Mutating a nanobody against a DUF86 domain protein

The nanobody covers a mostly helical surface of a DUF86 domain-containing protein from Methanosarcinales, where charged and nonpolar side chains lie beside a short loop. All structures and binding outcomes here are computed, not measured.

Target sequence: MEIDQDVIESKLDIIERNLEFLDEFEYTDSEEFLGSYRGVQAAKYSLLEITECCIDIASHIIAVKSMGRAEEYRGMFHLLGEKGVIEKDLAERLGDLAGFRNLLVHRYGDVDNAVVLEMIQSELADVVEFERAVVRFVDRGQ

Starting nanobody sequence: QVQLVESGGGLVQVGGSLRLSCVVSGSVDDVLRVGWYRQAPGKRREMVADISSSDSANYAGSVKGRFTISRDNAKKTSYLQMNNVKPEDTGVYYCRLLSINIYWGQGTQVTVSS

A model of the two together, with the target as the first chain:
């Protein structure tokens, strides 16, 4: 079975669009960010979309390449690390992103805005690294 | 009510070792990271080490190779093993938990003496 490049590229485009939006907050003063309800809500949704797309990409690769079974989202990234799609240490760091996605899905209104800002400022480099690894994997496997 | 309680601080001689513990009490939703921060007098609080729920650890350059962070999920406890301590390691060490909120302990003093 072959990787559906259109699916991968569609998800990467969504990730890139949201990364570009969130980049404006990378150096934003915390007081300015916390005082913008619209900015916080948009950032929460962008982080959710990024995380969902990363999970969708992982799910697609695992299924198409018959890599096994993962019981939860962080297990999916772990599996990609075990199979050499991404570096093992990156796989574990992306597990943290999956944990944050769970908080956003289940506790959306309760998540402290300071936690949202920290995720923007500390976790997006891992997403960029994931994108690069996925592109390399698809290019090599094709 | 979530509480973080640090212990294990104290006086330690240069080149010595010390182990800090942080116990989390109360019910906490998915923990993203636990970490240790420190603050020397007149300086800002700075990250020393943190560890994710997937055991991915990060260290400040000044402590890498000397300090080790670990955790025991069953005991809801994180540990900072401090080896080969230096005078610049003196400060108040705070446990930090990142989850739905950011939680801080009250801190434990570490003093490195010659």
């Amino acid at each position: 079975m072959e990787i559906d490049q259109d699916v991968i590229e569609s998800k990467l485009d969504i990730i890139e669009r949201n990364l570009e939006f969130l980049d404006e907050f990378e150096y934003t003063d915390s007081e300015e960010f916390l005082g913008s309800y619209r900015g916080v809500q948009a950032a929460k949704y962008s982080l959710l979309e990024i995380t969902e797309c990363c999970i969708d990409i992982a799910s697609h690769i695992i299924a198409v390449k018959s890599m096994g079974r993962a019981e939860e989202y962080r297990g999916m990234f772990h599996l990609l690390g075990e199979k050499g799609v991404i570096e093992k240490d990156l796989a574990e760091r992306l597990g943290d992103l999956a944990g944050f996605r769970n908080l956003l899905v289940h506790r959306y209104g309760d998540v402290d805005n300071a936690v949202v800002l920290e995720m923007i400022q500390s976790e997006l480099a891992d997403v960029v690294e994931f994108e690069r690894a996925v592109v390399r994997f698809v290019d090599r496997g094709q | 009510q979530v509480q973080l309680v640090e212990s294990g601080g104290g006086l330690v001689q240069v080149g010595g070792s010390l182990r800090l513990s942080c116990v989390v009490s109360g019910s906490v939703d998915d923990v993203l990271r636990v970490g240790w921060y420190r603050q020397a007098p007149g300086k800002r609080r700075e990250m020393v080490a943190d560890i994710s729920s997937s055991d991915s650890a990060n260290y400040a350059g000044s402590v890498k190779g000397r300090f080790t962070i670990s955790r025991d999920n069953a005991k809801k406890t994180s540990y900072l093993q401090m080896n080969n301590v230096k005078p610049e390691d003196t400060g108040v060490y705070y446990c930090r938990l990142l989850s739905i909120n950011i939680y801080w302990g009250q801190g434990t003093q570490v003093t490195v003496s010659s």

Residues are numbered sequentially along each chain, not by an antibody scheme. Mutations are always in the nanobody, and each trial is compared with the working design, the best one so far.

1. Leu32, in CDR1, rests against the target's Gly99, Phe100 and Leu103. Up, down, or flat: binding after Leu32His? Prediction: Down, sharply. No reliable binding pose emerges, probably because a polar ring suits this nonpolar patch poorly. Leucine stays.

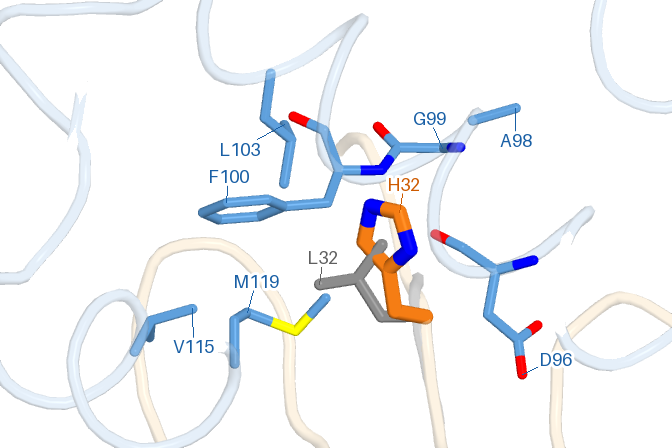
Leu32His overlaid on the earlier pose near Gly99, Phe100 and Leu103, with the old side chain gray, the new one orange and target residues blue. Throughout, dashed lines are the polar contacts of just the one model drawn; the discussion ignores those that don't recur across predictions.

2. Asn101, in CDR3, only grazes the target's Asp112 and Val115. Does the Asn101Thr variant retain, exceed, or fall short of the working design's binding? Prediction: It exceeds it. Threonine lies against Asp112 and hydrogen-bonds to it, its short side chain apparently placing a hydroxyl well for the carboxylate. Thr101 joins the working design.

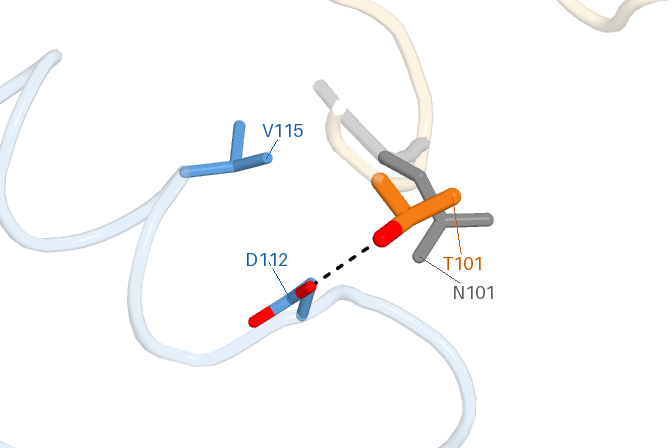
Asn101Thr with the target's Asp112 and Val115.

3. Asp29, in CDR1, forms a salt bridge with the target's Arg107. Ile100, in CDR3, packs against the target's Arg107, Asp110 and Val111 and shares a backbone hydrogen bond with Asp112. Is binding diminished in the Asp29Ala/Ile100Met variant? Prediction: Yes, greatly. The variant cannot be placed with confidence and is dropped. Alanine cannot pair with a charge, and methionine is more flexible than isoleucine; either could be responsible.

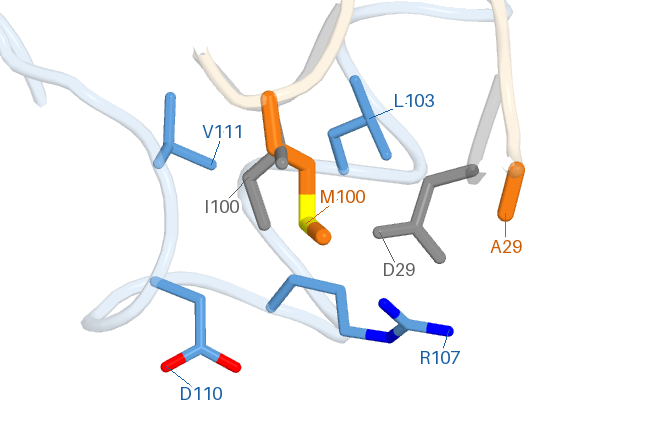
Asp29Ala/Ile100Met with the target's Leu103, Arg107, Asp110 and Val111.

4. Arg33, in CDR1, now just brushes the target's Glu123, while Ile100 sits against the target's loop. Is Arg33Ala/Ile100Pro an improvement over the working design? Prediction: No, it is a long step backward, with no dependable pose. Proline has no amide hydrogen and may disrupt the backbone pairing with Asp112, though the lost arginine could also matter. Neither mutation is kept.

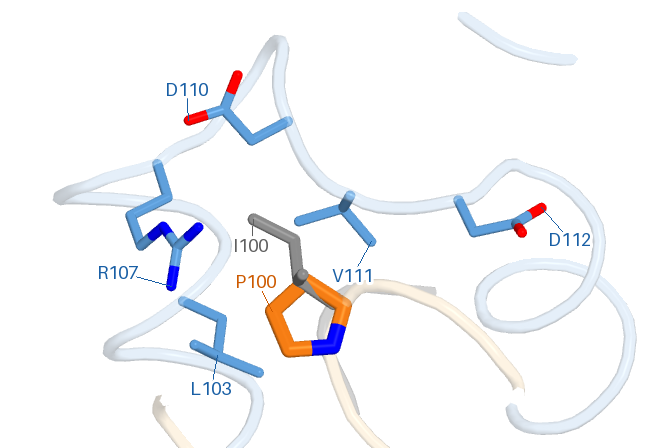
Ile100Pro with the target's Arg107, Asp110, Val111 and Asp112.

5. Ser53, in CDR2, hydrogen-bonds to the target's Arg74 and Asp96. Does Ser53Tyr outperform the working design at binding? Prediction: No, they perform about alike. The tyrosine leans on Arg74, and this packing may roughly repay the lost hydrogen bonds. The working design is unchanged.

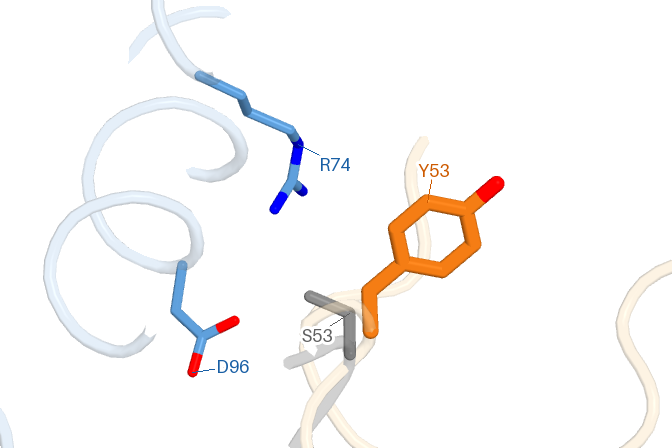
Ser53Tyr with the target's Arg74 and Asp96.

6. Asp29 pairs with the target's Arg107, and Leu98, in CDR3, lies against the target's Val115 and Glu118. Up, down, or flat: binding after Asp29Tyr/Leu98Lys? Prediction: Far down. The modelled placement is uncertain, and the pair is discarded. Removing a salt bridge and bringing a charge up to Val115 are both plausible causes.

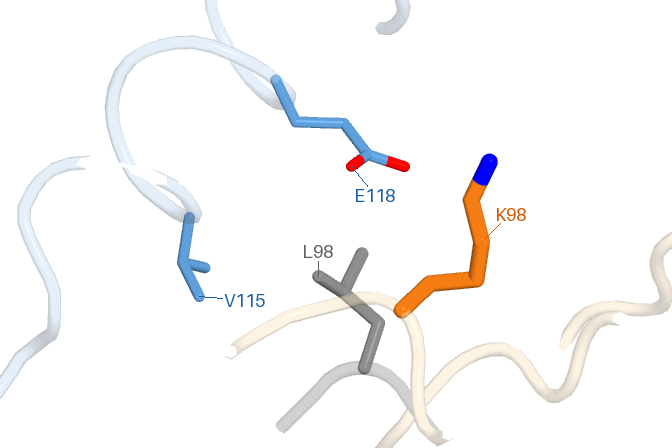
Leu98Lys overlaid on the earlier pose near the target's Val115 and Glu118.

7. Leu32 covers the target's nonpolar patch, while Ser54, in CDR2, touches the target's Glu92 and hydrogen-bonds to Asp96. Does Leu32Gly/Ser54Thr retain, exceed, or fall short of the working design's binding? Prediction: It falls well short and is set aside. Gly32 makes no lasting contact, and the nanobody's Val31 takes up packing against Gly99 and Phe100. Thr54 hydrogen-bonds to Glu92, and the nanobody's Asp30 gains a backbone hydrogen bond to Arg74. Given trial 1, the missing leucine is the likelier cause, though threonine may contribute.

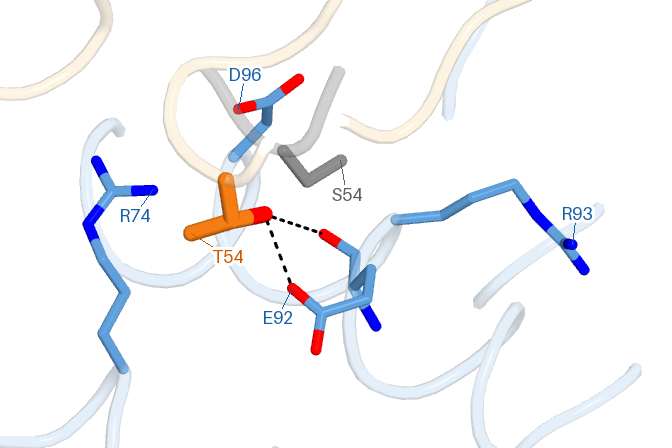
Ser54Thr with the target's Arg74, Glu92, Arg93 and Asp96.

8. Asp30, in CDR1, rests on the target's Leu103, and Ser52, in CDR2, hydrogen-bonds to the target's Asp96. Is binding diminished in the Asp30Gly/Ser52Asp variant? Prediction: Yes, severely. Gly30 hardly reaches Leu103, and Asp52 puts a negative charge next to Asp96. Lost packing and repulsion may both count, and neither mutation is retained.

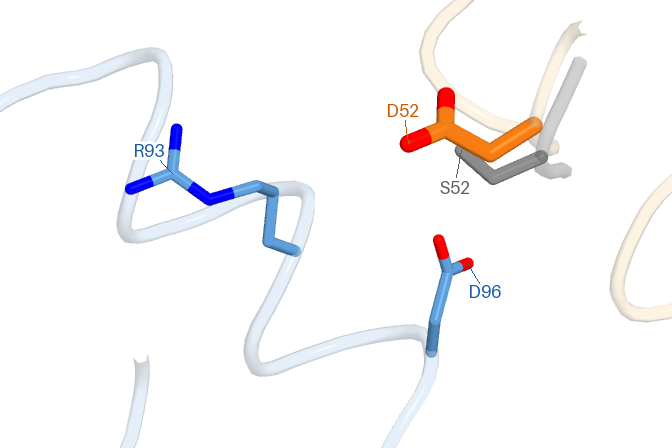
Ser52Asp with the target's Arg93 and Asp96.

9. Ser53 and Ser54 both hydrogen-bond to the target's Asp96; the first also bonds to Arg74, and the second touches Glu92. Is Ser53Tyr/Ser54Gly an improvement over the working design? Prediction: Yes, an improvement, and both are carried forward. Tyr53 packs against Arg74 and bonds through its backbone to Asp96, while Gly54 skims Glu92. The nanobody's Arg33 and Ser56 gain hydrogen bonds to the target's Ser122 and Asp89, respectively. Tyrosine alone made little difference, so glycine seems to supply or unlock the gain, perhaps by letting CDR2 settle differently.

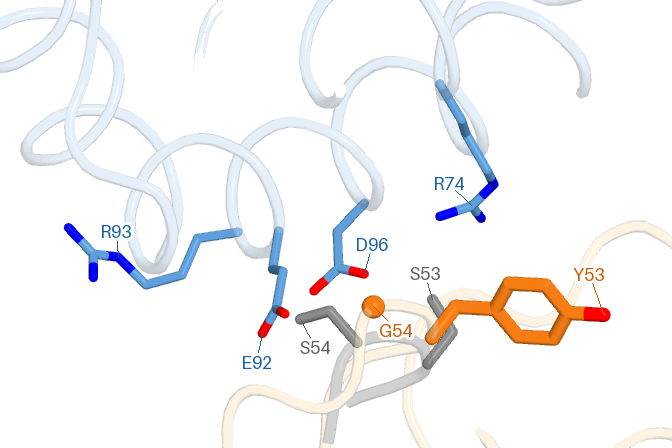
Ser53Tyr/Ser54Gly with the target's Arg74, Glu92, Arg93 and Asp96.

10. Thr101 touches and hydrogen-bonds to the target's Asp112. Does Thr101Phe outperform the working design at binding? Prediction: No, it underperforms by a wide margin, and no credible pose is found. Phenylalanine cannot supply the hydrogen bond and is probably too bulky here. Threonine remains.

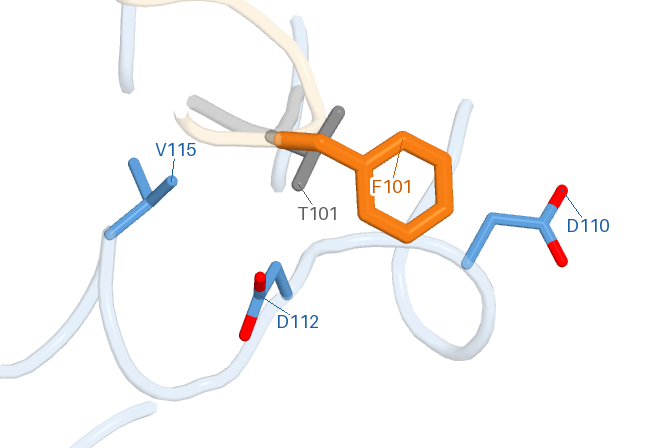
Thr101Phe with the target's Asp110, Asp112 and Val115.

11. Asp30 lies against the target's Leu103. Up, down, or flat: binding after Asp30His? Prediction: Down. Histidine still packs against Leu103, but the nanobody's neighbouring Asp29 loses its own contact with that leucine. Aspartate may hold CDR1 in a better shape, and it stays.

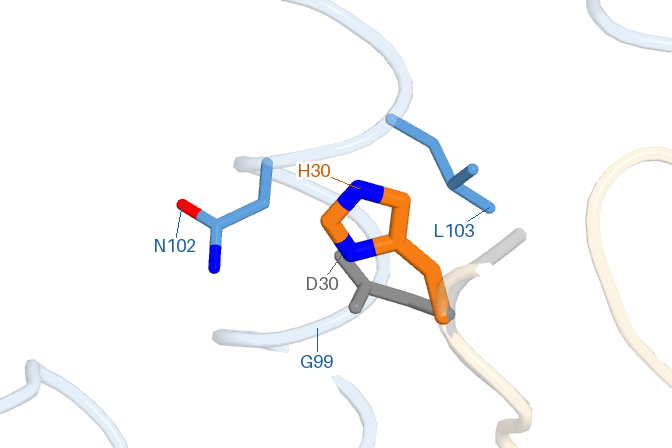
Asp30His with the target's Gly99, Asn102 and Leu103.

12. Asp55, in CDR2, has no consistent contact with the target. Does Asp55Gly retain, exceed, or fall short of the working design's binding? Prediction: It exceeds it, and Gly55 is adopted. Glycine itself only grazes the target's Glu92, but the nanobody's Leu32 now reaches Asp96 and its Ser52 hydrogen-bonds to the Glu92 backbone. Added flexibility, or one less negative charge near these acidic residues, may let the loop seat better.

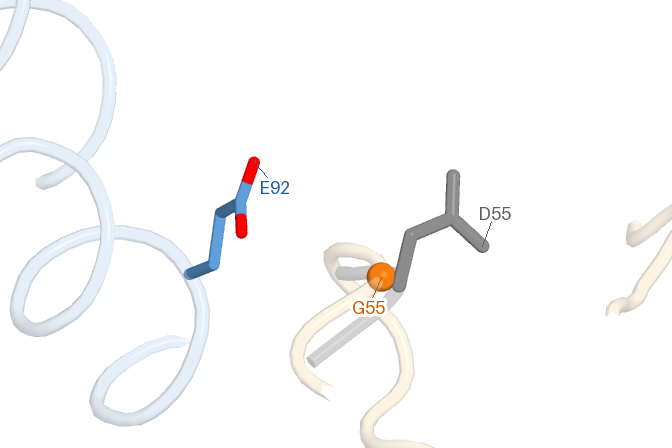
Asp55Gly with the target's Glu92.

13. Tyr53 packs against the target's Arg74 and bonds through its backbone to Asp96, while Ile100 meets the target's Arg107 and adjoining loop. Is binding diminished in the Tyr53Glu/Ile100Leu variant? Prediction: Yes, heavily, and it is not kept. Leu100 preserves isoleucine's contacts and adds Leu103, but Glu53 scarcely meets Arg74 or Asp96. Although the nanobody's Ser52 bonds to Asp96, CDR1 loses contacts with the target's Leu103, Asn102 and Arg74. The contacts point toward glutamate as the cause, without clearing leucine.

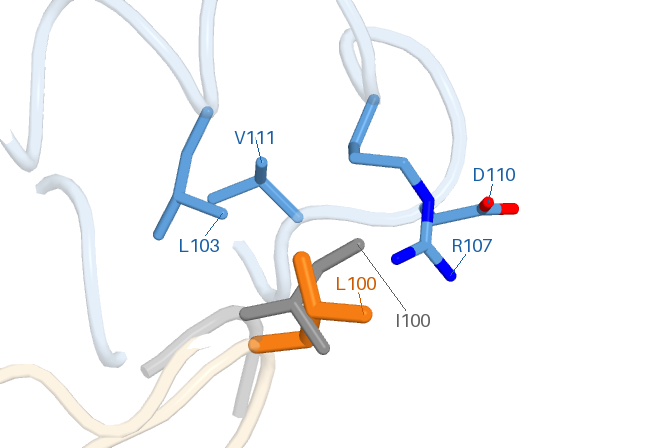
Ile100Leu with the target's Leu103, Arg107, Asp110 and Val111.

14. Asp30 now hydrogen-bonds to the target's Asn102 as well as touching Leu103. Is Asp30Gly an improvement over the working design? Prediction: No, it is a step backward. Glycine loses the bond and most of the packing, and the nanobody's Asp29, Val31 and Leu32 each give up a contact. New hydrogen bonds from its Ser52 and Gly54 to Asp96 do not seem to compensate. As in trial 11, aspartate appears to support the whole of CDR1, and it is retained.

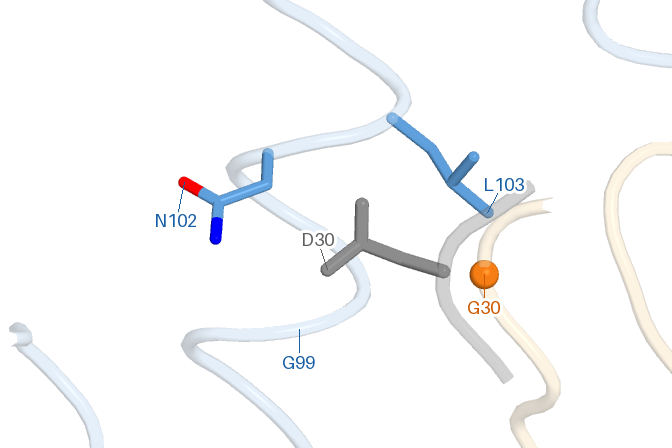
Asp30Gly with the target's Gly99, Asn102 and Leu103.

15. Tyr53 leans on the target's Arg74, and Ser56, in CDR2, hydrogen-bonds to the target's Asp89 while touching Glu92 and Arg93. Does Tyr53Asp/Ser56Thr outperform the working design at binding? Prediction: No, it underperforms and is dropped. Asp53 forms a salt bridge with Arg74 and the nanobody's Ser52 bonds to Asp96, but Thr56 keeps only the Arg93 contact. CDR1 also loses contacts with Asn102, Arg74 and Asp96. These losses apparently outweigh the gains, though the two mutations cannot be judged separately.

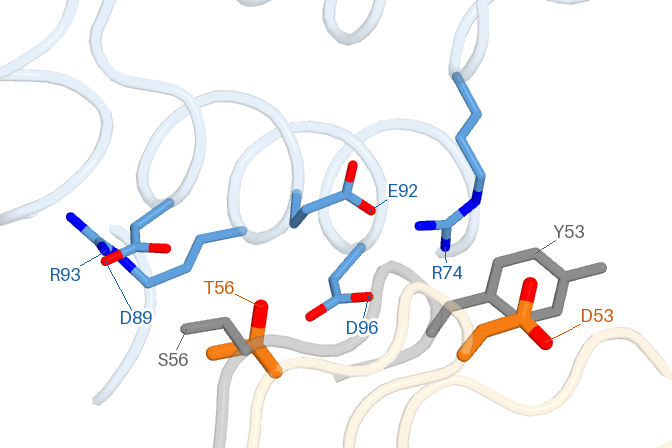
Tyr53Asp/Ser56Thr with the target's Arg74, Asp89, Glu92, Arg93 and Asp96.

The best design overall comes from trial 12 and carries Ser53Tyr/Ser54Gly/Asp55Gly/Asn101Thr. It is predicted to bind far better than the starting nanobody, and its interface is modelled with confidence.

Final nanobody sequence: QVQLVESGGGLVQVGGSLRLSCVVSGSVDDVLRVGWYRQAPGKRREMVADISYGGSANYAGSVKGRFTISRDNAKKTSYLQMNNVKPEDTGVYYCRLLSITIYWGQGTQVTVSS

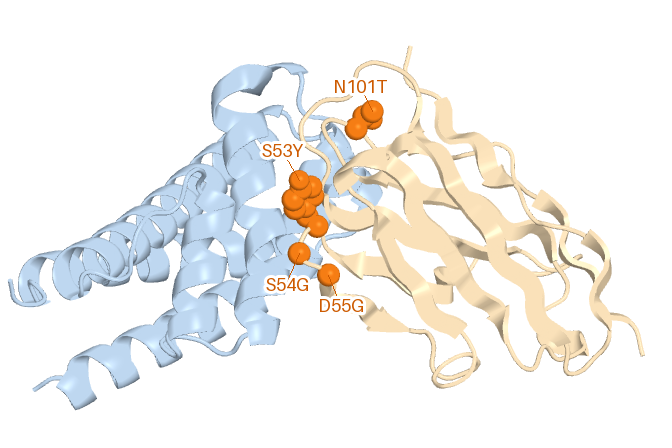
The final complex, with the target pale blue, the nanobody pale orange and side chains that differ from the start shown as orange spheres.

For this target, the predictions favor a CDR1 with nonpolar Leu32 over the target's Gly99, Phe100 and Leu103, and Asp30 against Asn102 and Leu103. In CDR3 they favor a small hydroxyl-bearing residue, Thr101, at the target's Asp112. In CDR2 they favor glycines at 54 and 55, with Tyr53 on the target's Arg74 and small polar serines at 52 and 56 toward Glu92 and Asp89.

The final model also has salt bridges from the nanobody's Asp29, Arg33 and Arg96 to the target's Arg107, Asp96 and Glu118, respectively. The nanobody's Leu98, Ile100 and Ile102 pack against Val115, Val111 and Ala114, and Ile100 pairs its backbone with Asp112. None of these positions is mutated alone, so their individual importance is less certain.

The predictions disfavor histidine in place of Leu32, histidine or glycine at 30, and a bulky aromatic at 101. On the weaker evidence of paired mutations, they also disfavor glycine at 32, replacing Asp29, Leu98 or Ile100, and acidic side chains at 52 or 53 near the target's Asp96.